The target was a pyridoxamine kinase/phosphomethylpyrimidine kinase domain-containing protein from Thermodesulfobacteriota: MEEGGIVLSIAGFDPTGGAGVLLDTKIFSLFGLKGAGIPTTLTLQNTSEFQGWEAVNPEYLKRALELIFSDLPIKGVKIGMIGTSENAEIIGEFLKRERKKISWVVLDPVLKATLNYDLFSSSNFIKILKTKILPFCRYCYSKYL

The starting binder was this antibody Fv: VH: EVQLVESGGGLVQPGGSLRLSCAASEFYLRFVPNSWVRQAPGKGLEWVSVINQGGDTLYADSVKGRFTISRDNSKNTLYLQMNSLRAEDTGVYYCARDLQAKMDYWGQGTLVTVSS VL: DIQMTQSPSSLSASVGDRVTITCQASQDIDDFLNWYQQKPGKAPKLLIFDTSKLRTGVPSRFSASGSGTDFTFTISSLQPEDIATYYCHQSFELPETFGQGTRLEIK

The two are predicted to dock like this:
Amino acid sequence: MEEGGIVLSIAGFDPTGGAGVLLDTKIFSLFGLKGAGIPTTLTLQNTSEFQGWEAVNPEYLKRALELIFSDLPIKGVKIGMIGTSENAEIIGEFLKRERKKISWVVLDPVLKATLNYDLFSSSNFIKILKTKILPFCRYCYSKYL
Amino acid sequence: EVQLVESGGGLVQPGGSLRLSCAASEFYLRFVPNSWVRQAPGKGLEWVSVINQGGDTLYADSVKGRFTISRDNSKNTLYLQMNSLRAEDTGVYYCARDLQAKMDYWGQGTLVTVSS
Amino acid sequence: DIQMTQSPSSLSASVGDRVTITCQASQDIDDFLNWYQQKPGKAPKLLIFDTSKLRTGVPSRFSASGSGTDFTFTISSLQPEDIATYYCHQSFELPETFGQGTRLEIK
Repeated sequence: MEEGGIVLSIAGFDPTGGAGVLLDTKIFSLFGLKGAGIPTTLTLQNTSEFQGWEAVNPEYLKRALELIFSDLPIKGVKIGMIGTSENAEIIGEFLKRERKKISWVVLDPVLKATLNYDLFSSSNFIKILKTKILPFCRYCYSKYL
Repeated sequence: EVQLVESGGGLVQPGGSLRLSCAASEFYLRFVPNSWVRQAPGKGLEWVSVINQGGDTLYADSVKGRFTISRDNSKNTLYLQMNSLRAEDTGVYYCARDLQAKMDYWGQGTLVTVSS
Repeated sequence: DIQMTQSPSSLSASVGDRVTITCQASQDIDDFLNWYQQKPGKAPKLLIFDTSKLRTGVPSRFSASGSGTDFTFTISSLQPEDIATYYCHQSFELPETFGQGTRLEIK
């Protein structure tokens, strides 16, 4: 990263710190990277129970991305849990717009937690990932794509 | 422990109506998708309907237009309003938590019998 | 709609036998395949999810594998308490669908 590097995590908020934006930003620090995070979902869980999640407001997500990129020199993006098809489209359009500034996109989506939220089939959500996000992904760790 | 308890089943004539309830404990219905699944006597399982966290609903073609799934968040209770009932609607109706692409908790079921 | 076809429809086996049930999807469902056990007069119980992952508390004699369209469920050494009907279930797209079930009996 240029002069300390800044990497953005776009993922779910797991309050245990075991996954999502909290874990990603800890990992960034362990590798000497300055990290930022924007949540896509808020999960209800502890270390032994997972009791659901809700998506952040799509207007919030869109505006949060705009604000972070207007201020910070983001060079890499790690995408985890997305939550909804609408959030996937917002992220995809944002990546398209900012592609010249971003050096890396790593995608590791969490499809099964997402699928029943929008009542869309898995094939439709996967199509959105393939058409809107994957063209900008440098490293993809999805077993579903 | 997570529990789902169905009620409201019974005997009804063809063309009649019933409203099923499913009370949830130890989790909040509003944060997970929840489904109704039915089983005709001696037959297999048939998915009927789902409601997601945002209140969006979907129905099997066999019940679309006749059944309505809903949720009362203040009572943490799932409902299935069944109208224009037919003999083929006879069966045990289960509610299930439909979380992370699996139905991990099921109620005990409530029997609906549609007969003249 | 995705059709799920189980084989066999019913099965008799002795205690200690290896039991195999198969499930075929009418189209690719990736690993979105779950297995349920239903004992007489009871609600279904989730045993295996994501094709091969055992739910906590499920005995290790139960296992499953597969991908895409072809899936297999196995009981390595049949026990008397395994008398039940077993269902596969696809959760890849709505409507969610189940196999027709396999009724397992002890000889």

Numbering runs sequentially along each chain. Binder residues are labelled heavy or light, and unlabelled residues are the target's. The heavy chain bound around F50 to E54 and N116 to L119, while the light chain covered K112, L115, L119, S121, S122, I126 and Y144. Every structure and binding outcome here was computed, not measured.

## Candidate 1

Heavy A101D + light D30P + light F32H + light S91K changed residues touching K112, L115 and Y144. Predicted binding was greatly reduced, and no reliable complex emerged. Added charges or a proline-constrained loop may have been responsible.

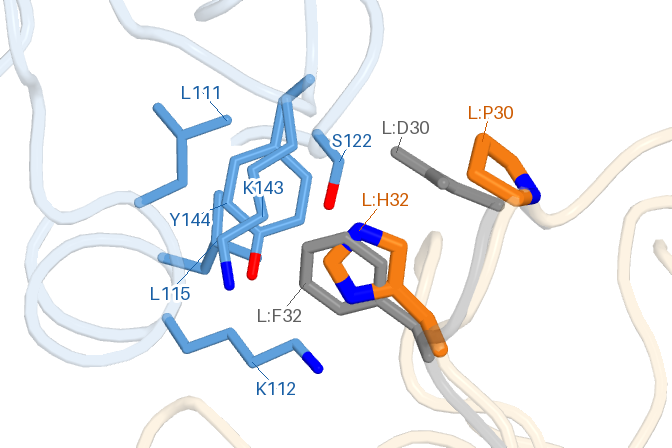
Light F32H and D30P, overlaid on the earlier pose near K112, L115 and Y144, with old side chains gray, new ones orange and target residues blue. These views use one predicted model apiece and draw its polar contacts as dashes; the description keeps to bonds found in a majority of the models.

## Candidate 2

In heavy R30G + F31I + P33N + D98E, the old residues respectively formed a salt bridge with E54, gripped L44 and the W53 backbone, touched N116 and hydrogen-bonded to N116. This candidate was far less likely to bind, by the model, which could not place it. Stripping the CDR-H1 contacts plausibly contributed.

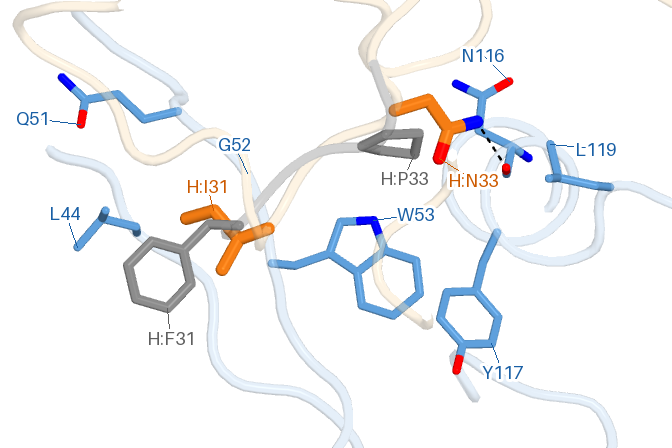
Heavy F31I and P33N near L44, W53 and N116.

## Candidate 3

Light S91G + L94D replaced a serine grazing L115 and a leucine resting against L119. Predicted affinity was much lower, with no dependable pose. A carboxylate beside the hydrophobic L119 may have been costly.

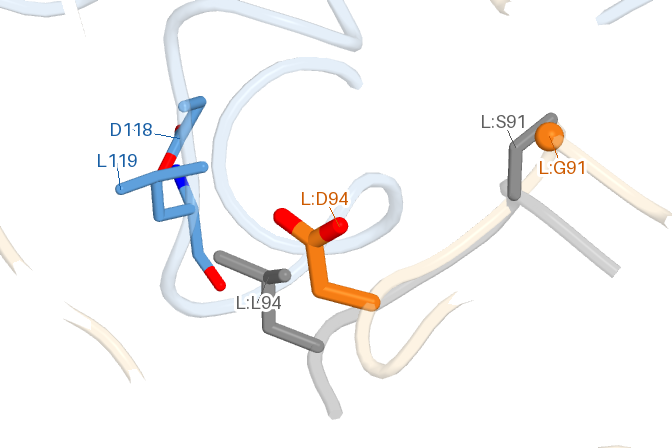
Light L94D and S91G near D118 and L119.

## Candidate 4

Heavy G54Y + heavy D98K + light D30N + light F32Y altered a glancing contact with Y117, the hydrogen bond to N116, and contacts with K112, L115 and Y144. Predicted binding was essentially unchanged. Heavy Y54 reached T84 and the A55 backbone, but heavy K98 lost the hydrogen bond and light Y32 left Y144. Gains and losses may have cancelled.

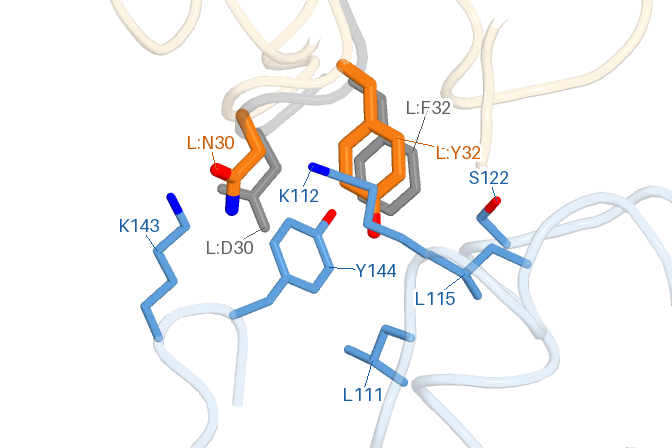
Light F32Y and D30N beside K112, L115 and Y144.

## Candidate 5

Heavy Q53W + L99Y changed a glutamine that touched Y117 and hydrogen-bonded to the W53 backbone, and a leucine against F50. The pair was predicted to bind far worse and gave no trustworthy structure. The larger rings may have crowded the interface.

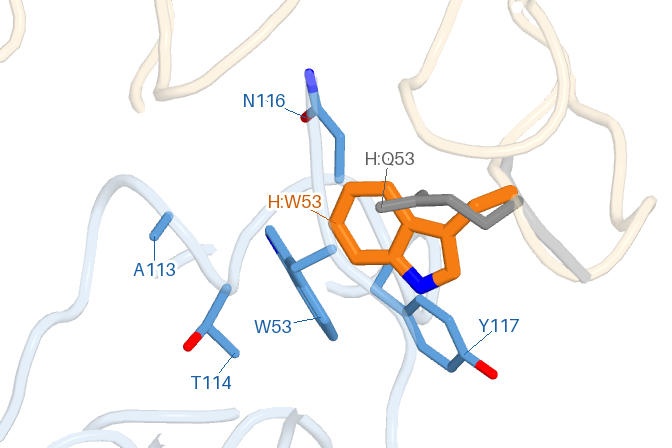
Heavy Q53W, overlaid on the earlier pose near W53 and Y117.

## Candidate 6

Light D30G + D31T removed aspartates that touched Y144 and paired with K112, respectively. Predicted affinity was lower. Neither replacement held the target, the binder moved, and heavy N52 let go of Y117. The loop had probably helped to orient the Fv.

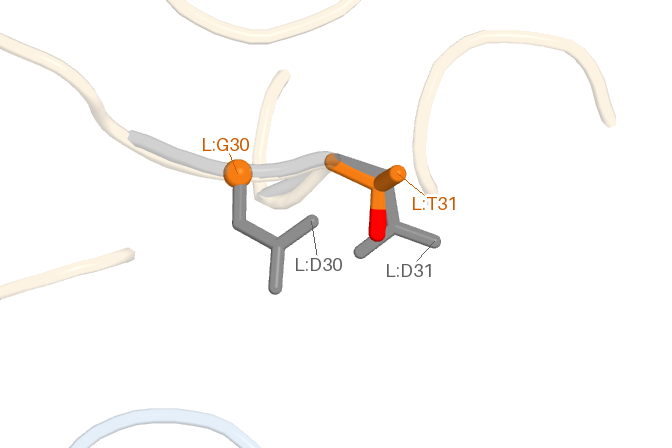
Light D30G and D31T, with the old binder overlaid on the new pose and no target residue close enough to draw.

## Candidate 7

Heavy L58F + light D31Y + light F32V + light E96L involved residues contacting L119, K112, L115 and Y144, and faintly N116. Predicted affinity stayed about level. The Fv repositioned and both new CDR-L1 residues disengaged, while heavy F58 and light L96 met F120. That hydrophobic contact may have compensated.

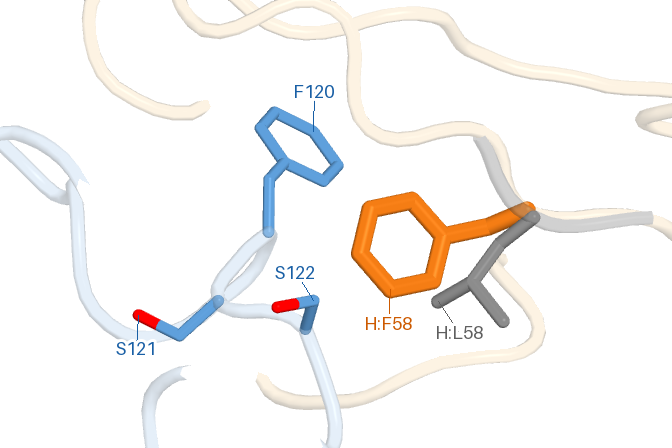
Heavy L58F beside F120, S121 and S122, with the old binder overlaid on the new pose.

## Candidate 8

Heavy L58M + D98Q changed a contact with L119 and the hydrogen bond to N116. By the model, binding was about as likely as before. The methionine still met L119 and the glutamine only brushed N116, suggesting that the hydrogen bond was dispensable.

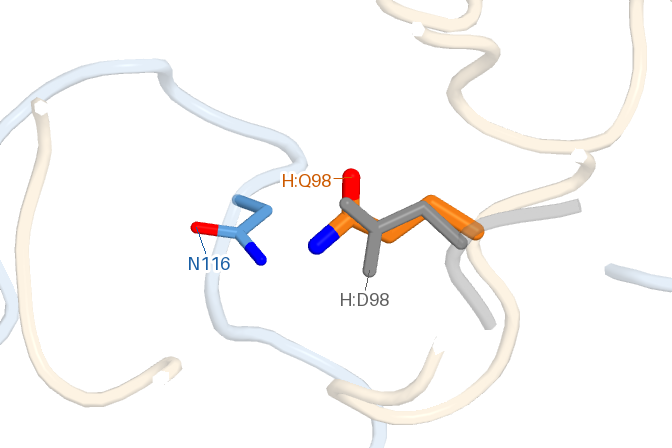
Heavy D98Q next to N116.

## Candidate 9

In heavy V50L + heavy N52D + light S91N + light E96D, the old heavy residues both touched L119, and heavy N52 also hydrogen-bonded to the Y117 backbone. The light pair grazed L115 and N116. The result was inferior by the score. Both heavy positions left L119 and the hydrogen bond vanished, perhaps because aspartate lacks asparagine's donor group.

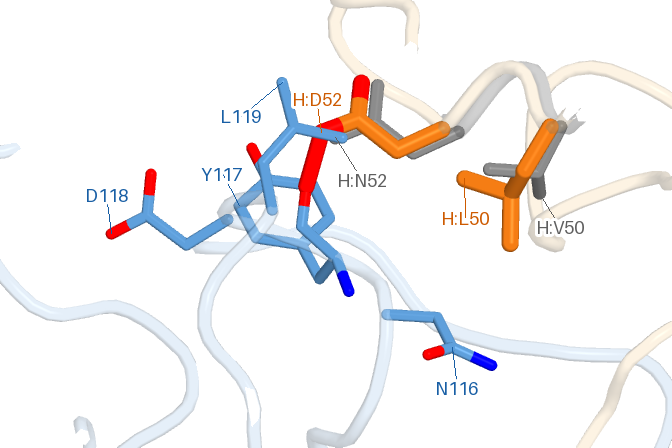
Heavy N52D and V50L near N116, Y117 and L119.

## Candidate 10

Light D30T + D31G replaced the aspartates facing Y144 and K112. Predicted binding was much the same. The threonine kept Y144, and the glycine kept a backbone hydrogen bond to K112. Unlike in candidate 6, the loop stayed attached, which apparently mattered more than its salt bridge.

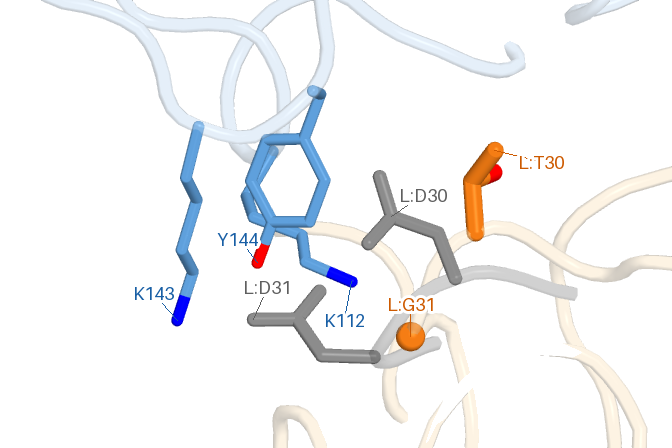
Light D30T and D31G near K112, K143 and Y144.

## Candidate 11

Heavy V50F + L58I changed two residues lying against L119. The candidate was predicted to bind worse. Both lost L119, as did heavy N52, suggesting that this patch needed the right shape as well as hydrophobicity.

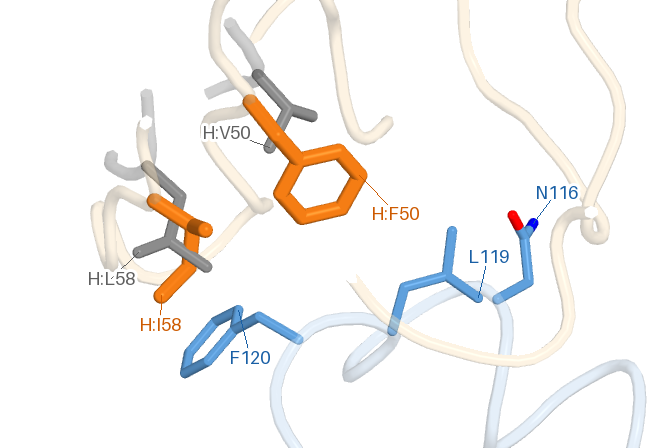
Heavy V50F and L58I near N116, L119 and F120.

## Candidate 12

Heavy P33L + heavy G54R + heavy Q100F + light F32Y changed residues touching, in turn, N116, Y117 (faintly), F50, and the K112, L115 and Y144 patch. Predicted binding was improved, and this became the incumbent, with all four swaps carried forward.

Heavy R54 formed a salt bridge with E86 and lay against Y117. Heavy F100 spread across F50, W53 and A113, a nonpolar surface suited to a ring. Heavy L33 kept N116, and light Y32 kept K112 and L115. The salt bridge and aromatic packing were plausible causes, though no swap was isolated.

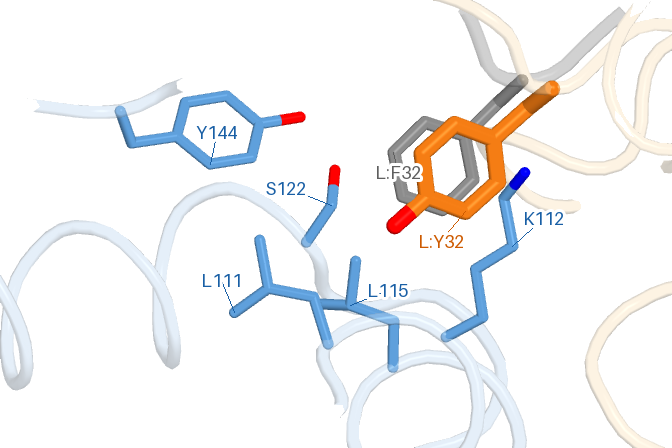
Light F32Y beside K112, L115 and Y144.

## Candidate 13

Heavy N52L + light D31K + light Y32R + light L94F altered the Y117 backbone bond, salt bridges to K112 and K143, packing with K112 and L115, and contact with L119 and F120. Predicted affinity fell below the incumbent's. The Fv moved, and the new residues made glancing contact at most. Positive charges facing the target's lysines were probably repelled, and leucine could not supply the hydrogen bond.

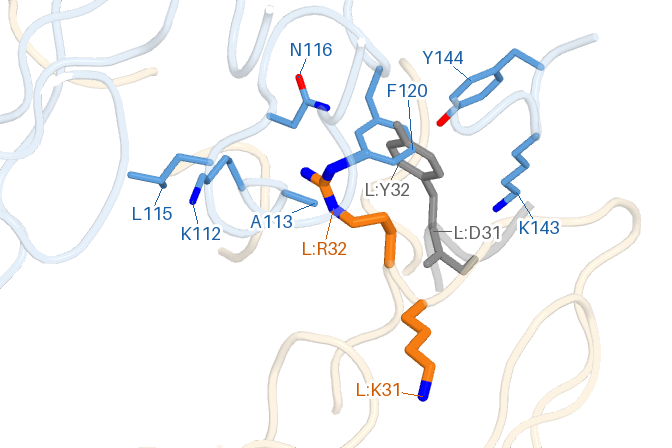
Light Y32R and D31K near K112, L115 and K143.

## Candidate 14

Heavy F27N + N52I replaced a ring against Q51 and the asparagine bonded to the Y117 backbone. Predicted binding was sharply reduced, with no credible complex. Every candidate replacing heavy N52 had now fared worse, implicating its amide, although it was never swapped alone.

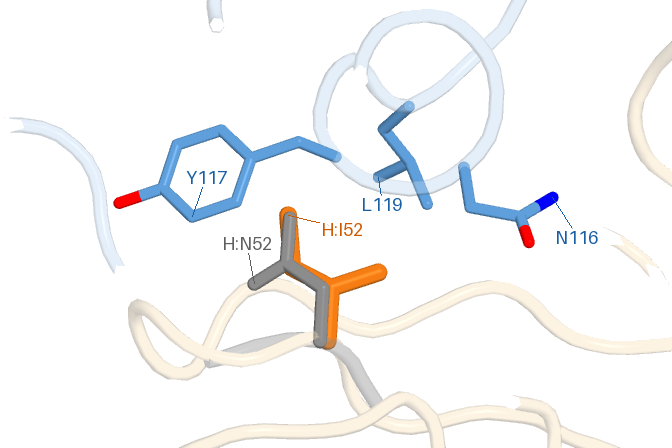
Heavy N52I near N116, Y117 and L119.

## Candidate 15

Heavy L99I + light L94G changed leucines touching F50 and Q51, and L119 and F120, respectively. This candidate was predicted to bind better and became the incumbent, retaining both swaps. Heavy I99 kept F50, light G94 made a backbone-to-backbone hydrogen bond with F120, and heavy L58 settled against F120. Glycine may have allowed a closer approach than leucine, aspartate or phenylalanine, though the two swaps were not separated.

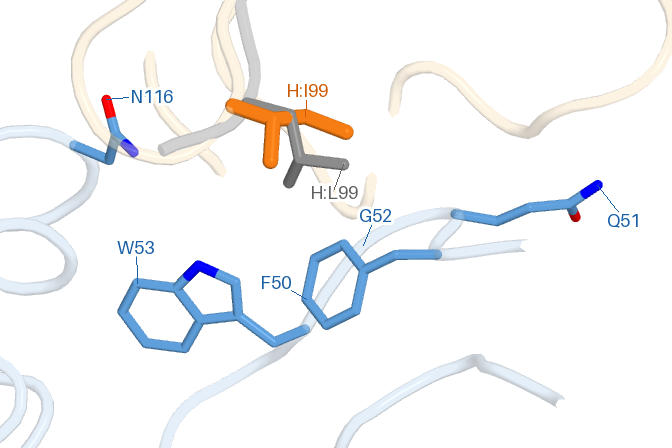
Heavy L99I beside F50, Q51 and W53.

## Candidate 16

Heavy Q53Y + light S91I replaced the glutamine engaging Y117 and the W53 backbone, and a serine skimming S122. Predicted binding was about unchanged, so the incumbent stayed. The tyrosine kept Y117 but lost the hydrogen bond, and heavy F100 left W53. A new bond from the light I91 backbone to N116 may have offset this.

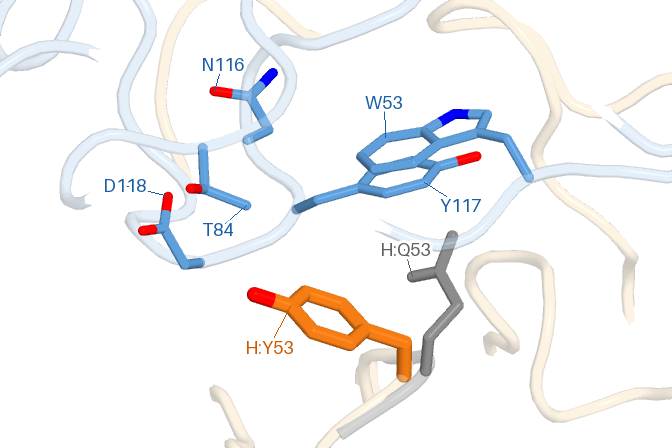
Heavy Q53Y near W53 and Y117.

## What the predictions favor

Candidate 15 was best overall and was predicted to bind far better than the start, with a confidently modelled interface. It carried heavy P33L + G54R + L99I + Q100F and light F32Y + L94G: VH: EVQLVESGGGLVQPGGSLRLSCAASEFYLRFVLNSWVRQAPGKGLEWVSVINQRGDTLYADSVKGRFTISRDNSKNTLYLQMNSLRAEDTGVYYCARDIFAKMDYWGQGTLVTVSS VL: DIQMTQSPSSLSASVGDRVTITCQASQDIDDYLNWYQQKPGKAPKLLIFDTSKLRTGVPSRFSASGSGTDFTFTISSLQPEDIATYYCHQSFEGPETFGQGTRLEIK

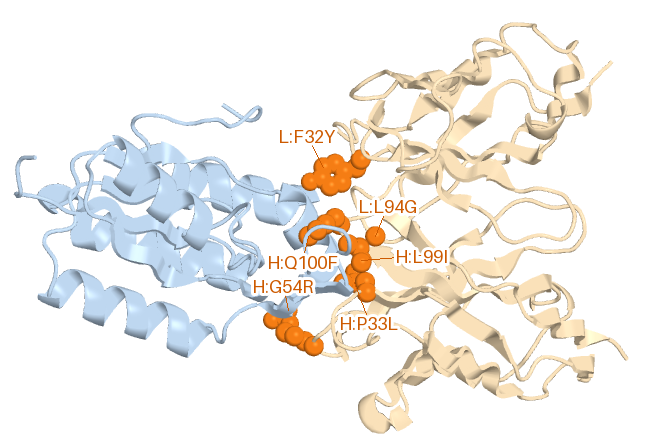
The final complex, with the target pale blue, the binder pale orange and side chains that differ from the start as orange spheres.

On the heavy chain, the predictions favored asparagine at 52 for the Y117 backbone and arginines at 30 and 54 for E54 and E86. They also favored phenylalanine at 31 against L44, phenylalanine at 100 over F50 and W53, and aliphatic residues at 33, 50 and 99 around N116, F120 and F50. Heavy 98 tolerated losing its hydrogen bond.

On the light chain, they favored an acidic surface at 30, 31 and 50 facing K112 and K143, although 30 and 31 could go neutral if the loop stayed attached. Tyrosine at 32 suited K112 and L115, phenylalanine at 92 suited S122 and I126, and glycine at 94 suited the F120 backbone.

The changes to avoid, all inferred from combined swaps, were replacing heavy N52, enlarging heavy V50, stripping the CDR-H1 contacts, putting an acid at light 94 and pointing positive charges at the target's lysines.